# Stepwise swaps in an antibody Fv against a MafI family immunity protein

The target is a MafI family immunity protein from an unclassified Pseudomonas: MHHRNKDLRADFIEVLDEVSTLMSMAYEQLGPVPEDHALAQAGLENGREAVLDYVDHNEASLAFEHLLYMIDEPPLVISKKCRVVLARIATTLEMPFNE

The starting heavy (HC) and light (LC) chains, each numbered sequentially: VH: EVKLVESGGGLVKPGGSLKLSCAASGFSMRYDWMSWIRQTPEKRLEWVATIIGRFSRTYYPDSVKGRFTISKDNARNTLYLQMSSLRSGDTALYYCTRSPPDLTSKIVWGQGTTVTVSS VL: DVLMTQTPLSLPVSLGDQASISCRSSQSIDPSDPNISLEWYLQKPGQSPKLLIYKVSNRASGVPDRFSGSGSGTDFTLKISRVEAEDLGVYYCFQRSHRSMTFGSGTKLEIK

The two are predicted to dock like this:
Amino acid sequence: MHHRNKDLRADFIEVLDEVSTLMSMAYEQLGPVPEDHALAQAGLENGREAVLDYVDHNEASLAFEHLLYMIDEPPLVISKKCRVVLARIATTLEMPFNE
Amino acid sequence: EVKLVESGGGLVKPGGSLKLSCAASGFSMRYDWMSWIRQTPEKRLEWVATIIGRFSRTYYPDSVKGRFTISKDNARNTLYLQMSSLRSGDTALYYCTRSPPDLTSKIVWGQGTTVTVSS
Amino acid sequence: DVLMTQTPLSLPVSLGDQASISCRSSQSIDPSDPNISLEWYLQKPGQSPKLLIYKVSNRASGVPDRFSGSGSGTDFTLKISRVEAEDLGVYYCFQRSHRSMTFGSGTKLEIK
Repeated sequence: MHHRNKDLRADFIEVLDEVSTLMSMAYEQLGPVPEDHALAQAGLENGREAVLDYVDHNEASLAFEHLLYMIDEPPLVISKKCRVVLARIATTLEMPFNE
Repeated sequence: EVKLVESGGGLVKPGGSLKLSCAASGFSMRYDWMSWIRQTPEKRLEWVATIIGRFSRTYYPDSVKGRFTISKDNARNTLYLQMSSLRSGDTALYYCTRSPPDLTSKIVWGQGTTVTVSS
Repeated sequence: DVLMTQTPLSLPVSLGDQASISCRSSQSIDPSDPNISLEWYLQKPGQSPKLLIYKVSNRASGVPDRFSGSGSGTDFTLKISRVEAEDLGVYYCFQRSHRSMTFGSGTKLEIK
């Protein structure tokens, strides 16, 4: 049980390391964010903290939802390795995911 | 600009059914936390139903569980509340509300649609 | 189920007075829990409720600094340092998460 929780958190961090880098690049390339732009949506720029807070407060399913939100809404193009880790998170959480 | 427009309210007899709609614009509701909240004639606010996120998980208080069904159509950006077995205590102004999946963001409220359950 | 008890139900004041409204929850609320927000709303006649305070003590954008929220555990307070005419209406405390919402009964702030 403790090993699975540590492995799950580590998987979230691995995906977040890539996703946070891509997110930072998106904000930097855009510069000032127009009010009607996808990057103006709440929970994207500070999403890493939100995801880890959910994981650390026994809401891993909600953390996974938020992580997918961060990937889909800009959108971000993630690596194949990152997709494999996402699929492992989904399997651990018994949640549907097929990308 | 985020907008929520409720419709479908009206007068219905006890035991009847009614379906409310909420048309949303200015955001995609695919990941959002969408809810129905009602205000009684006595001005009490009561949560009615919530549907969240990409996986459409739903939550209800015991007072409406089994009688009301929240649903959404992401393609039409529309939220629904199917109400059945209506009682006089269900008489209220029904608000559609939206929250991003982030509790530091404010809830956006529609103008409400009135449901009156009366003989 | 969480129950939110709000006192007083009616609060008559003179303009310029301080006002204090209490909210007690039946279950402890951890202000550091990212899954729960304890909030305060003001509703004026004919309008939807408007957010004043979220996560116990954070003022929403555009809310004057005469409004302050505080509390922990089961006991929470909204204070208005100098009541102005636009502050009149009904105040609600409100606990929300992704899966539930619970409201206090409301406090009517009115001129005596």

Every structure and binding outcome here is a computational prediction, presumably a reasonable guess but not a measured result.

## Step 1: HC Tyr31 to Met, LC Asn35 to Tyr

HC Tyr31 lies against target Leu68 and Tyr69 and hydrogen-bonds to Asp72, while LC Asn35 touches target Tyr54. The Met/Tyr variant is predicted to bind far less tightly than the incumbent, our starting design, which stays. No reliable pose emerges, so contacts can't explain the drop.

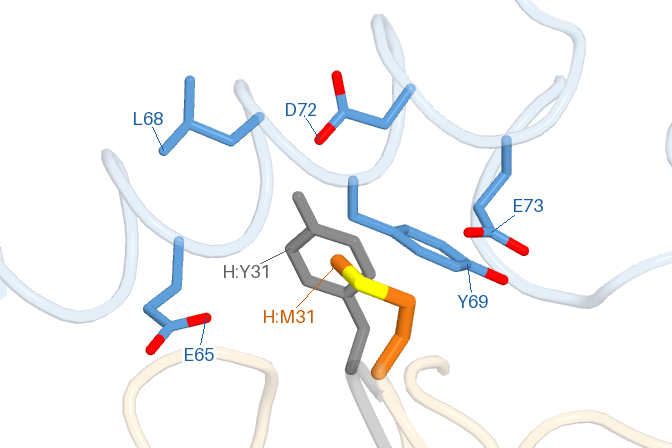
HC Tyr31 (gray) to Met (orange), overlaid on the earlier pose, with target Leu68, Tyr69 and Asp72 in blue. The close-ups each come from a single predicted structure, whose polar contacts are dashed; the description keeps to bonds found in a majority of the models.

## Step 2: HC Tyr31 to His, HC Phe55 to His

HC Tyr31 meets target Leu68, Tyr69 and Asp72; HC Phe55 covers target Glu65, Leu68, Met95 and Pro96. With two histidines, the binder ends up with better predicted binding and becomes the incumbent.

HC His31 preserves the tyrosine's contacts. HC His55 keeps a backbone hydrogen bond to target Glu65 and adds side-chain bonds to Glu65 and the Pro96 backbone. That polar pairing plausibly helps, though neither swap is tested alone.

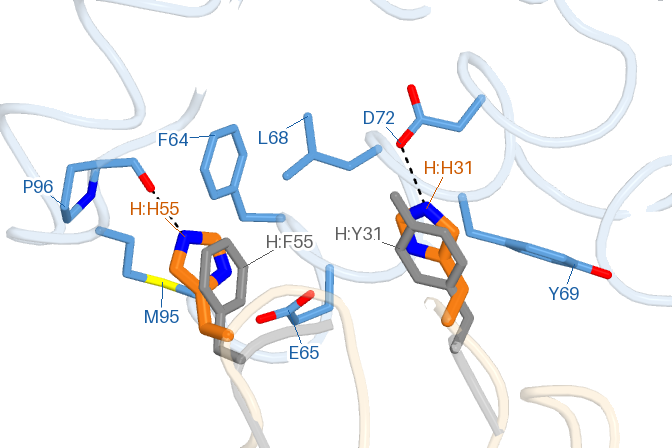
HC Phe55 to His and Tyr31 to His, with target Glu65, Tyr69, Asp72 and Pro96.

## Step 3: HC Arg54 to Asn, HC Asp102 to Ala

HC Arg54 salt-bridges target Asp72 and hydrogen-bonds to Glu65 and Asn98; HC Asp102 grazes target Ala42 and Gly43. In silico, affinity declines sharply, and the incumbent stays. The pose is uncertain, so the missing positive charge is only a suspect.

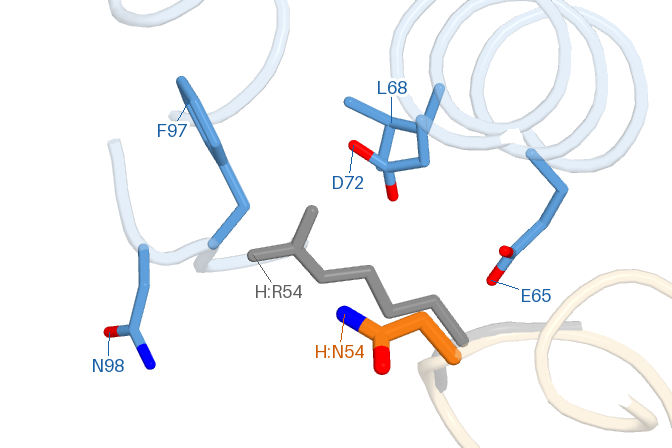
HC Arg54 to Asn, overlaid on the earlier pose, with target Glu65, Asp72 and Asn98.

## Step 4: HC Pro101 to Thr, LC His98 to Tyr

HC Pro101 rests on target Tyr69 and bonds through its backbone to His66; LC His98 touches target Leu62. So here's the deal: predicted binding is much worse, and both swaps go. The binder docks differently, with neither new residue holding a stable contact. Proline's rigidity may have been shaping CDR-H3.

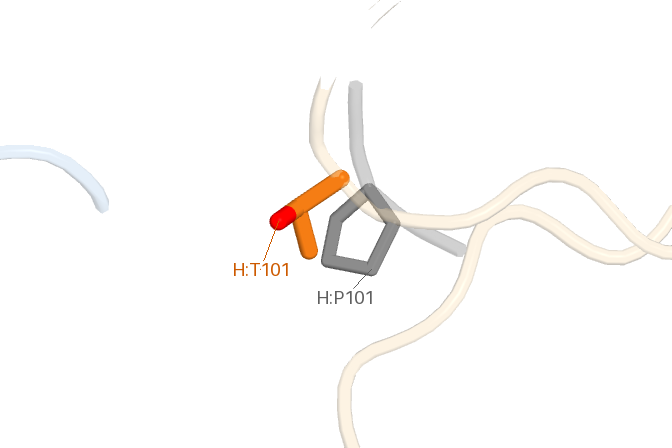
HC Pro101 to Thr, with the old binder overlaid on the new pose and no target residue close enough to draw.

## Step 5: HC Gly53 to Leu, HC Arg57 to Asn

In CDR-H2, HC Gly53 skims target Glu65, and HC Arg57 skims target Ser61 and Leu62. The predicted outcome is a steep decline, so neither swap stays. The model can't settle on a pose; perhaps leucine doesn't fit where glycine did.

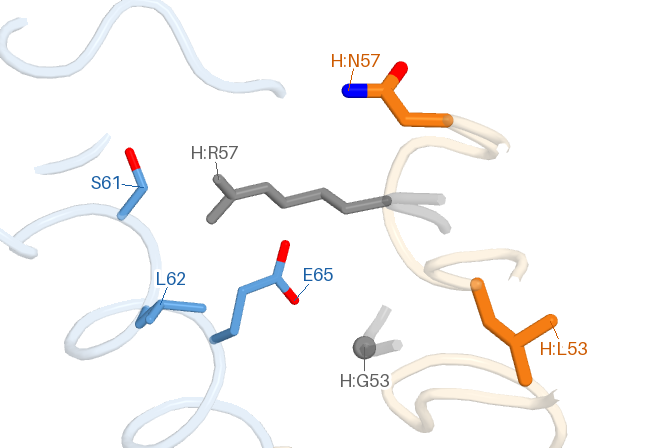
HC Arg57 to Asn and Gly53 to Leu, with target Ser61, Leu62 and Glu65.

## Step 6: HC Pro100 to Arg, LC Pro34 to Phe

HC Pro100 just reaches target Gln41, and LC Pro34 sits on target Asp53 and His57. This variant is predicted to bind more tightly than the incumbent, and replaces it.

HC Arg100 settles against target Gln41. LC Phe34 spreads across target Asn46, Glu49, Ala50, Asp53 and Tyr54, its backbone bonding to Asp53. Covering that helix face with a broad ring probably helps, although the arginine may contribute.

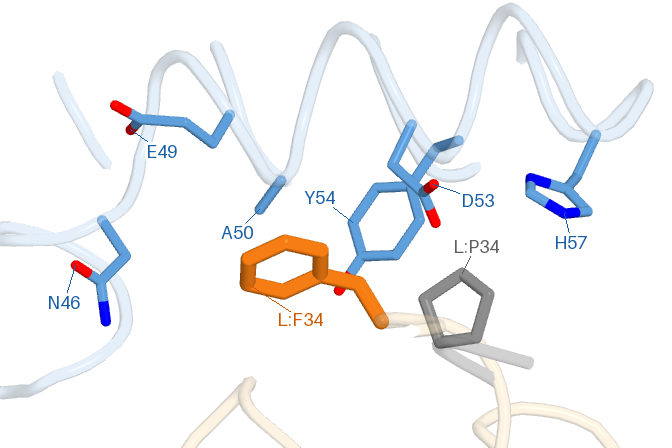
LC Pro34 to Phe, with target Asn46, Glu49, Ala50, Asp53 and Tyr54.

## Step 7: HC His55 to Asp, HC Arg100 to Tyr

HC His55 hydrogen-bonds to target Glu65 and Pro96, while HC Arg100 leans on target Gln41. The binder ends up with worse predicted binding, so the incumbent holds. HC Tyr100 still reaches Gln41, but HC Asp55 loses the histidine's contacts and puts negative charge beside Glu65, which likely repels it.

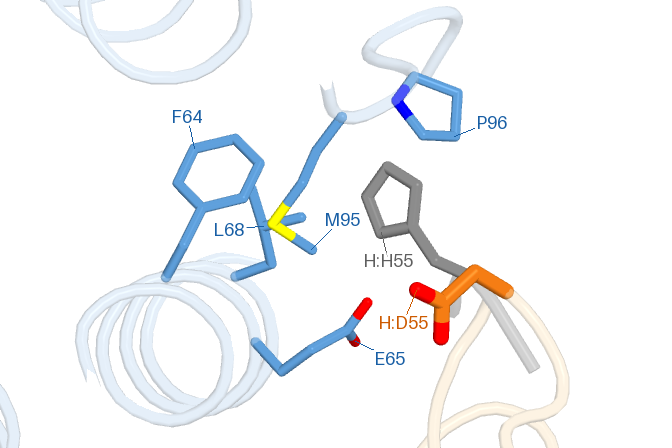
HC His55 to Asp, with target Phe64, Glu65, Met95 and Pro96.

## Step 8: HC Arg57 to Gln, LC Asp33 to Gly

HC Arg57 now lies along target Ser61 and Glu65, and LC Asp33 sits near the similarly charged target Asp53. In silico, affinity is on par with the incumbent, which stays. Both replacements make only glancing contact, so relief from repulsion may offset lost packing.

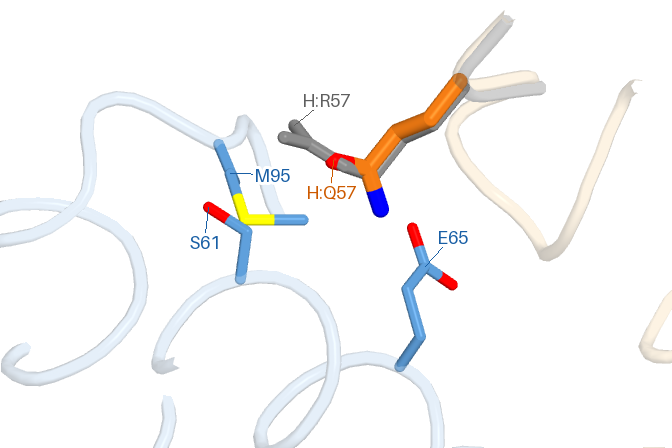
HC Arg57 to Gln, with target Ser61, Glu65 and Met95.

## Step 9: HC Pro101 to Met, LC Phe34 to Tyr

HC Pro101 touches target Tyr69, and LC Phe34 covers the target helix around Ala50. Here's the deal: this variant is predicted to bind far worse and is dropped. HC Met101 adds target Glu65 and His66, but LC Tyr34 retains only target Glu49. The hydroxyl may fit poorly, or losing proline may shift the interface.

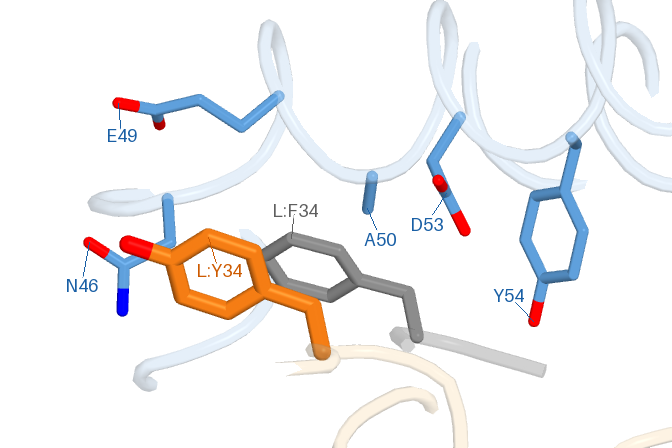
LC Phe34 to Tyr, with target Glu49, Ala50, Asp53 and Tyr54.

## Step 10: HC Arg30 to Gly, HC His31 to Tyr

HC Arg30 salt-bridges target Asp72 and Glu99, and HC His31 also bonds to Asp72. The computed outcome is a decline, leaving the incumbent in place. HC Tyr31 keeps the histidine's contacts, whereas HC Gly30 holds nothing steadily and HC Arg57 loses its packing. The vanished salt bridges are a likely cost.

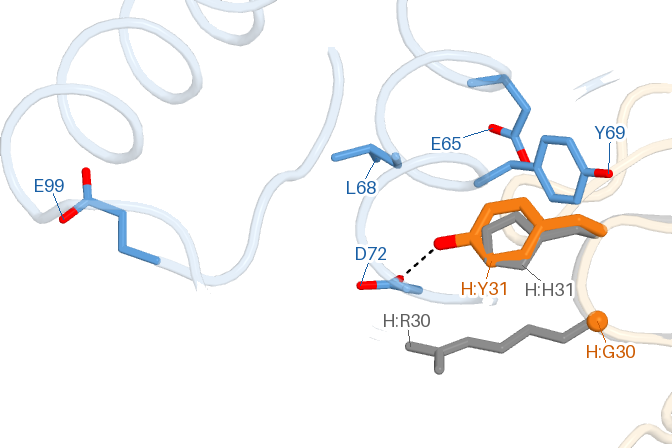
HC His31 to Tyr and Arg30 to Gly, with target Tyr69, Asp72 and Glu99.

## Step 11: HC Pro101 to Ser, LC Phe34 to Met

Again HC Pro101 starts on target Tyr69, and LC Phe34 on the helix around target Ala50. The Ser/Met variant is expected to bind far less tightly, and is set aside. HC Ser101 hydrogen-bonds to target Tyr54 and His66, while LC Met34 loses target Asn46, Tyr54 and the bond to Asp53. The new bonds apparently can't replace the two rings.

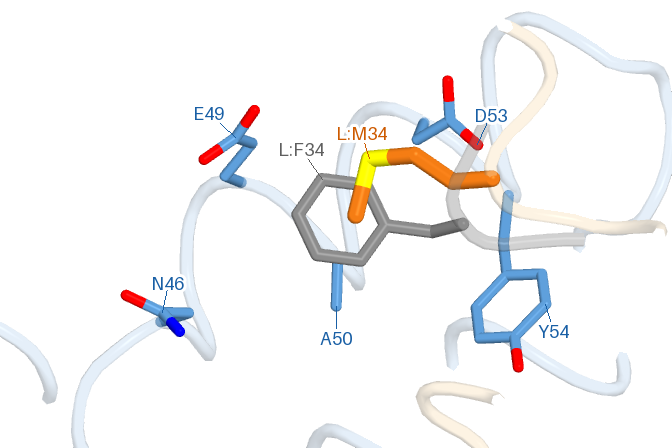
LC Phe34 to Met, with target Asn46, Glu49, Ala50, Asp53 and Tyr54.

## Step 12: LC Asp33 to Ser, LC His98 to Pro

LC Asp33 faces target Asp53; LC His98 bonds to target Glu59 and touches Leu62. With these swaps, the binder ends up with better predicted binding and takes over as incumbent.

LC Ser33 removes the like-charge pairing, and LC Pro98 nestles against target Tyr54 and Leu62. HC Ile52 also gains Leu62. Removing the same charge brought no net gain in step 8, so the hydrophobic packing may matter too.

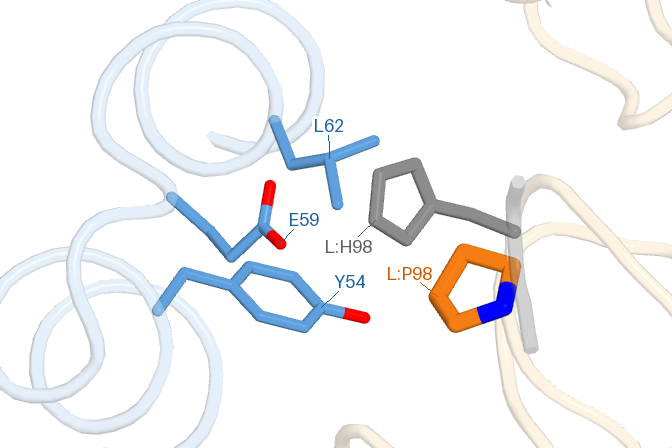
LC His98 to Pro, with target Tyr54, Glu59 and Leu62.

## Step 13: HC His55 to Trp, HC Pro101 to Leu

HC His55 bonds to target Glu65 and the Met95 and Pro96 backbone; HC Pro101 meets target Tyr69. In silico, affinity falls far below the incumbent's, so both swaps go. HC Trp55 adds target Leu68 but loses the side-chain bonds to Glu65 and Met95, and HC Leu101 trades Tyr69 for Glu65. Neighboring CDR-H3 contacts rearrange, suggesting a disturbed loop.

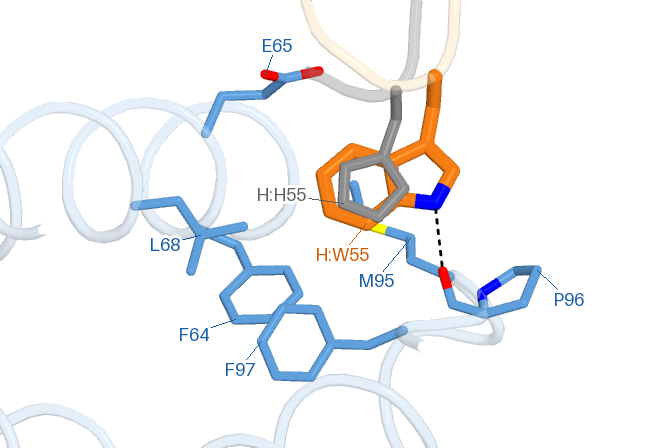
HC His55 to Trp, with target Glu65, Leu68, Met95 and Pro96.

## Step 14: HC His31 to Leu, LC Phe34 to Thr

HC His31 contacts target Leu68, Tyr69 and Asp72, while LC Phe34 spans the target helix from Asn46 to Tyr54. The deal here is much weaker predicted binding, and the incumbent stays. HC Leu31 keeps only Tyr69, and LC Thr34 only a backbone bond to target Asp53. Thinning both patches probably explains it.

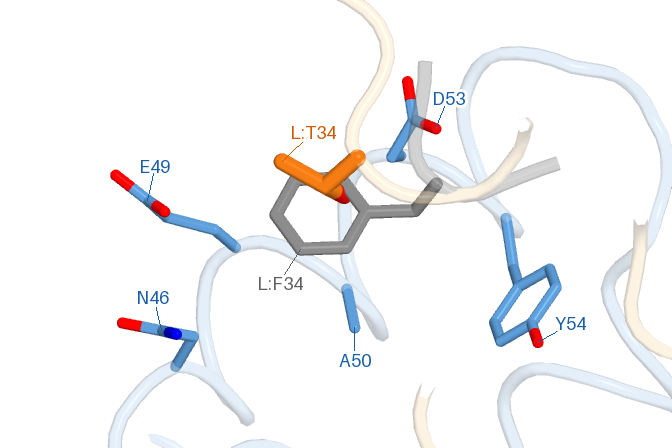
LC Phe34 to Thr, with target Asn46, Ala50, Asp53 and Tyr54.

## Step 15: HC His55 to Val, LC Arg99 to Asn

HC His55 bonds to target Glu65, Met95 and Pro96, and LC Arg99 salt-bridges target Glu59. The predicted outcome is essentially no change, so the incumbent remains. HC Val55 still touches the histidine's partners and keeps the backbone bond to Glu65. LC Asn99 hydrogen-bonds to Glu59 and touches target Leu62, and HC Ile52 and Ser56 pick up Glu65, perhaps compensating for the histidine's lost bonds.

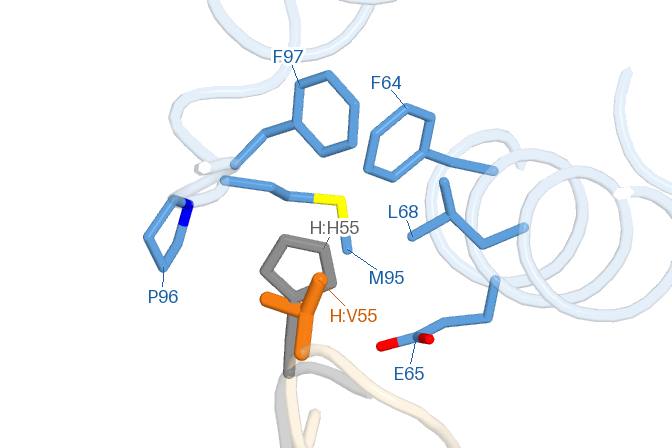
HC His55 to Val, with target Glu65, Met95 and Pro96.

## Step 16: HC Pro101 to Phe, LC Arg99 to Tyr

HC Pro101 sits on target Tyr69, and LC Arg99 pairs with target Glu59. This variant is predicted to bind far less tightly than the incumbent, and is dropped. HC Phe101 reaches target Glu65, His66 and Tyr69, and LC Tyr99 hydrogen-bonds to Glu59, but HC Arg30 loses its bridge to target Asp72. Extra bulk seems a poor trade for proline's shape.

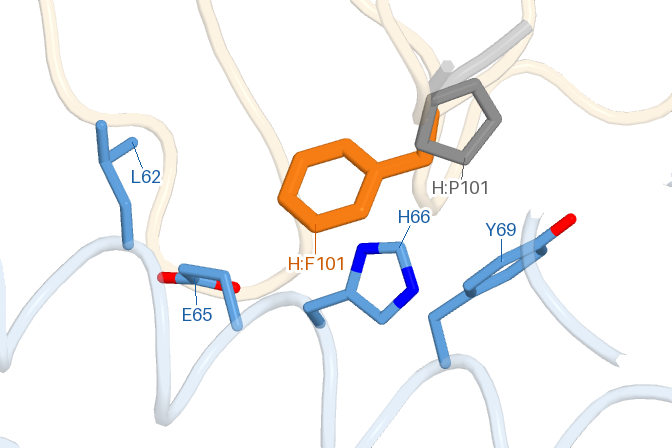
HC Pro101 to Phe, with target Glu65, His66 and Tyr69.

## What this target wants from a binder

The best design carries the swaps from steps 2, 6 and 12 and is predicted to bind far better than the start, with a confidently modelled interface: VH: EVKLVESGGGLVKPGGSLKLSCAASGFSMRHDWMSWIRQTPEKRLEWVATIIGRHSRTYYPDSVKGRFTISKDNARNTLYLQMSSLRSGDTALYYCTRSRPDLTSKIVWGQGTTVTVSS VL: DVLMTQTPLSLPVSLGDQASISCRSSQSIDPSSFNISLEWYLQKPGQSPKLLIYKVSNRASGVPDRFSGSGSGTDFTLKISRVEAEDLGVYYCFQRSPRSMTFGSGTKLEIK

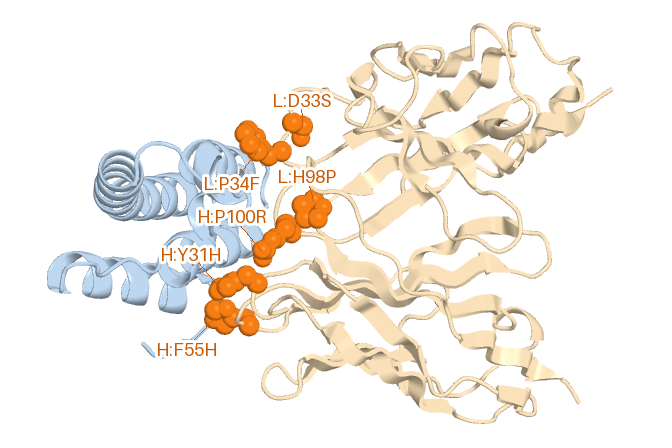
The final complex, with the target pale blue, the binder pale orange and changed side chains as orange spheres.

On the HC, the predictions favor positive charges and hydrogen-bonding groups facing the target's acids: Arg30, His31 and Arg54 at target Asp72, and His55 at target Glu65. Valine also appears tolerable at HC 55, at least alongside LC Asn99.

On the LC, they favor Phe34 across the helix around target Ala50, a neutral residue at 33, Pro98 against target Tyr54 and Leu62, and a polar partner for target Glu59 at 99.

They argue against acids beside target Glu65 or Asp53, and against replacing HC Pro101 or LC Phe34. Every variant that swaps out either residue is predicted to bind far worse, even when it gains contacts. Since all swaps come in pairs, these single-position preferences remain inferences.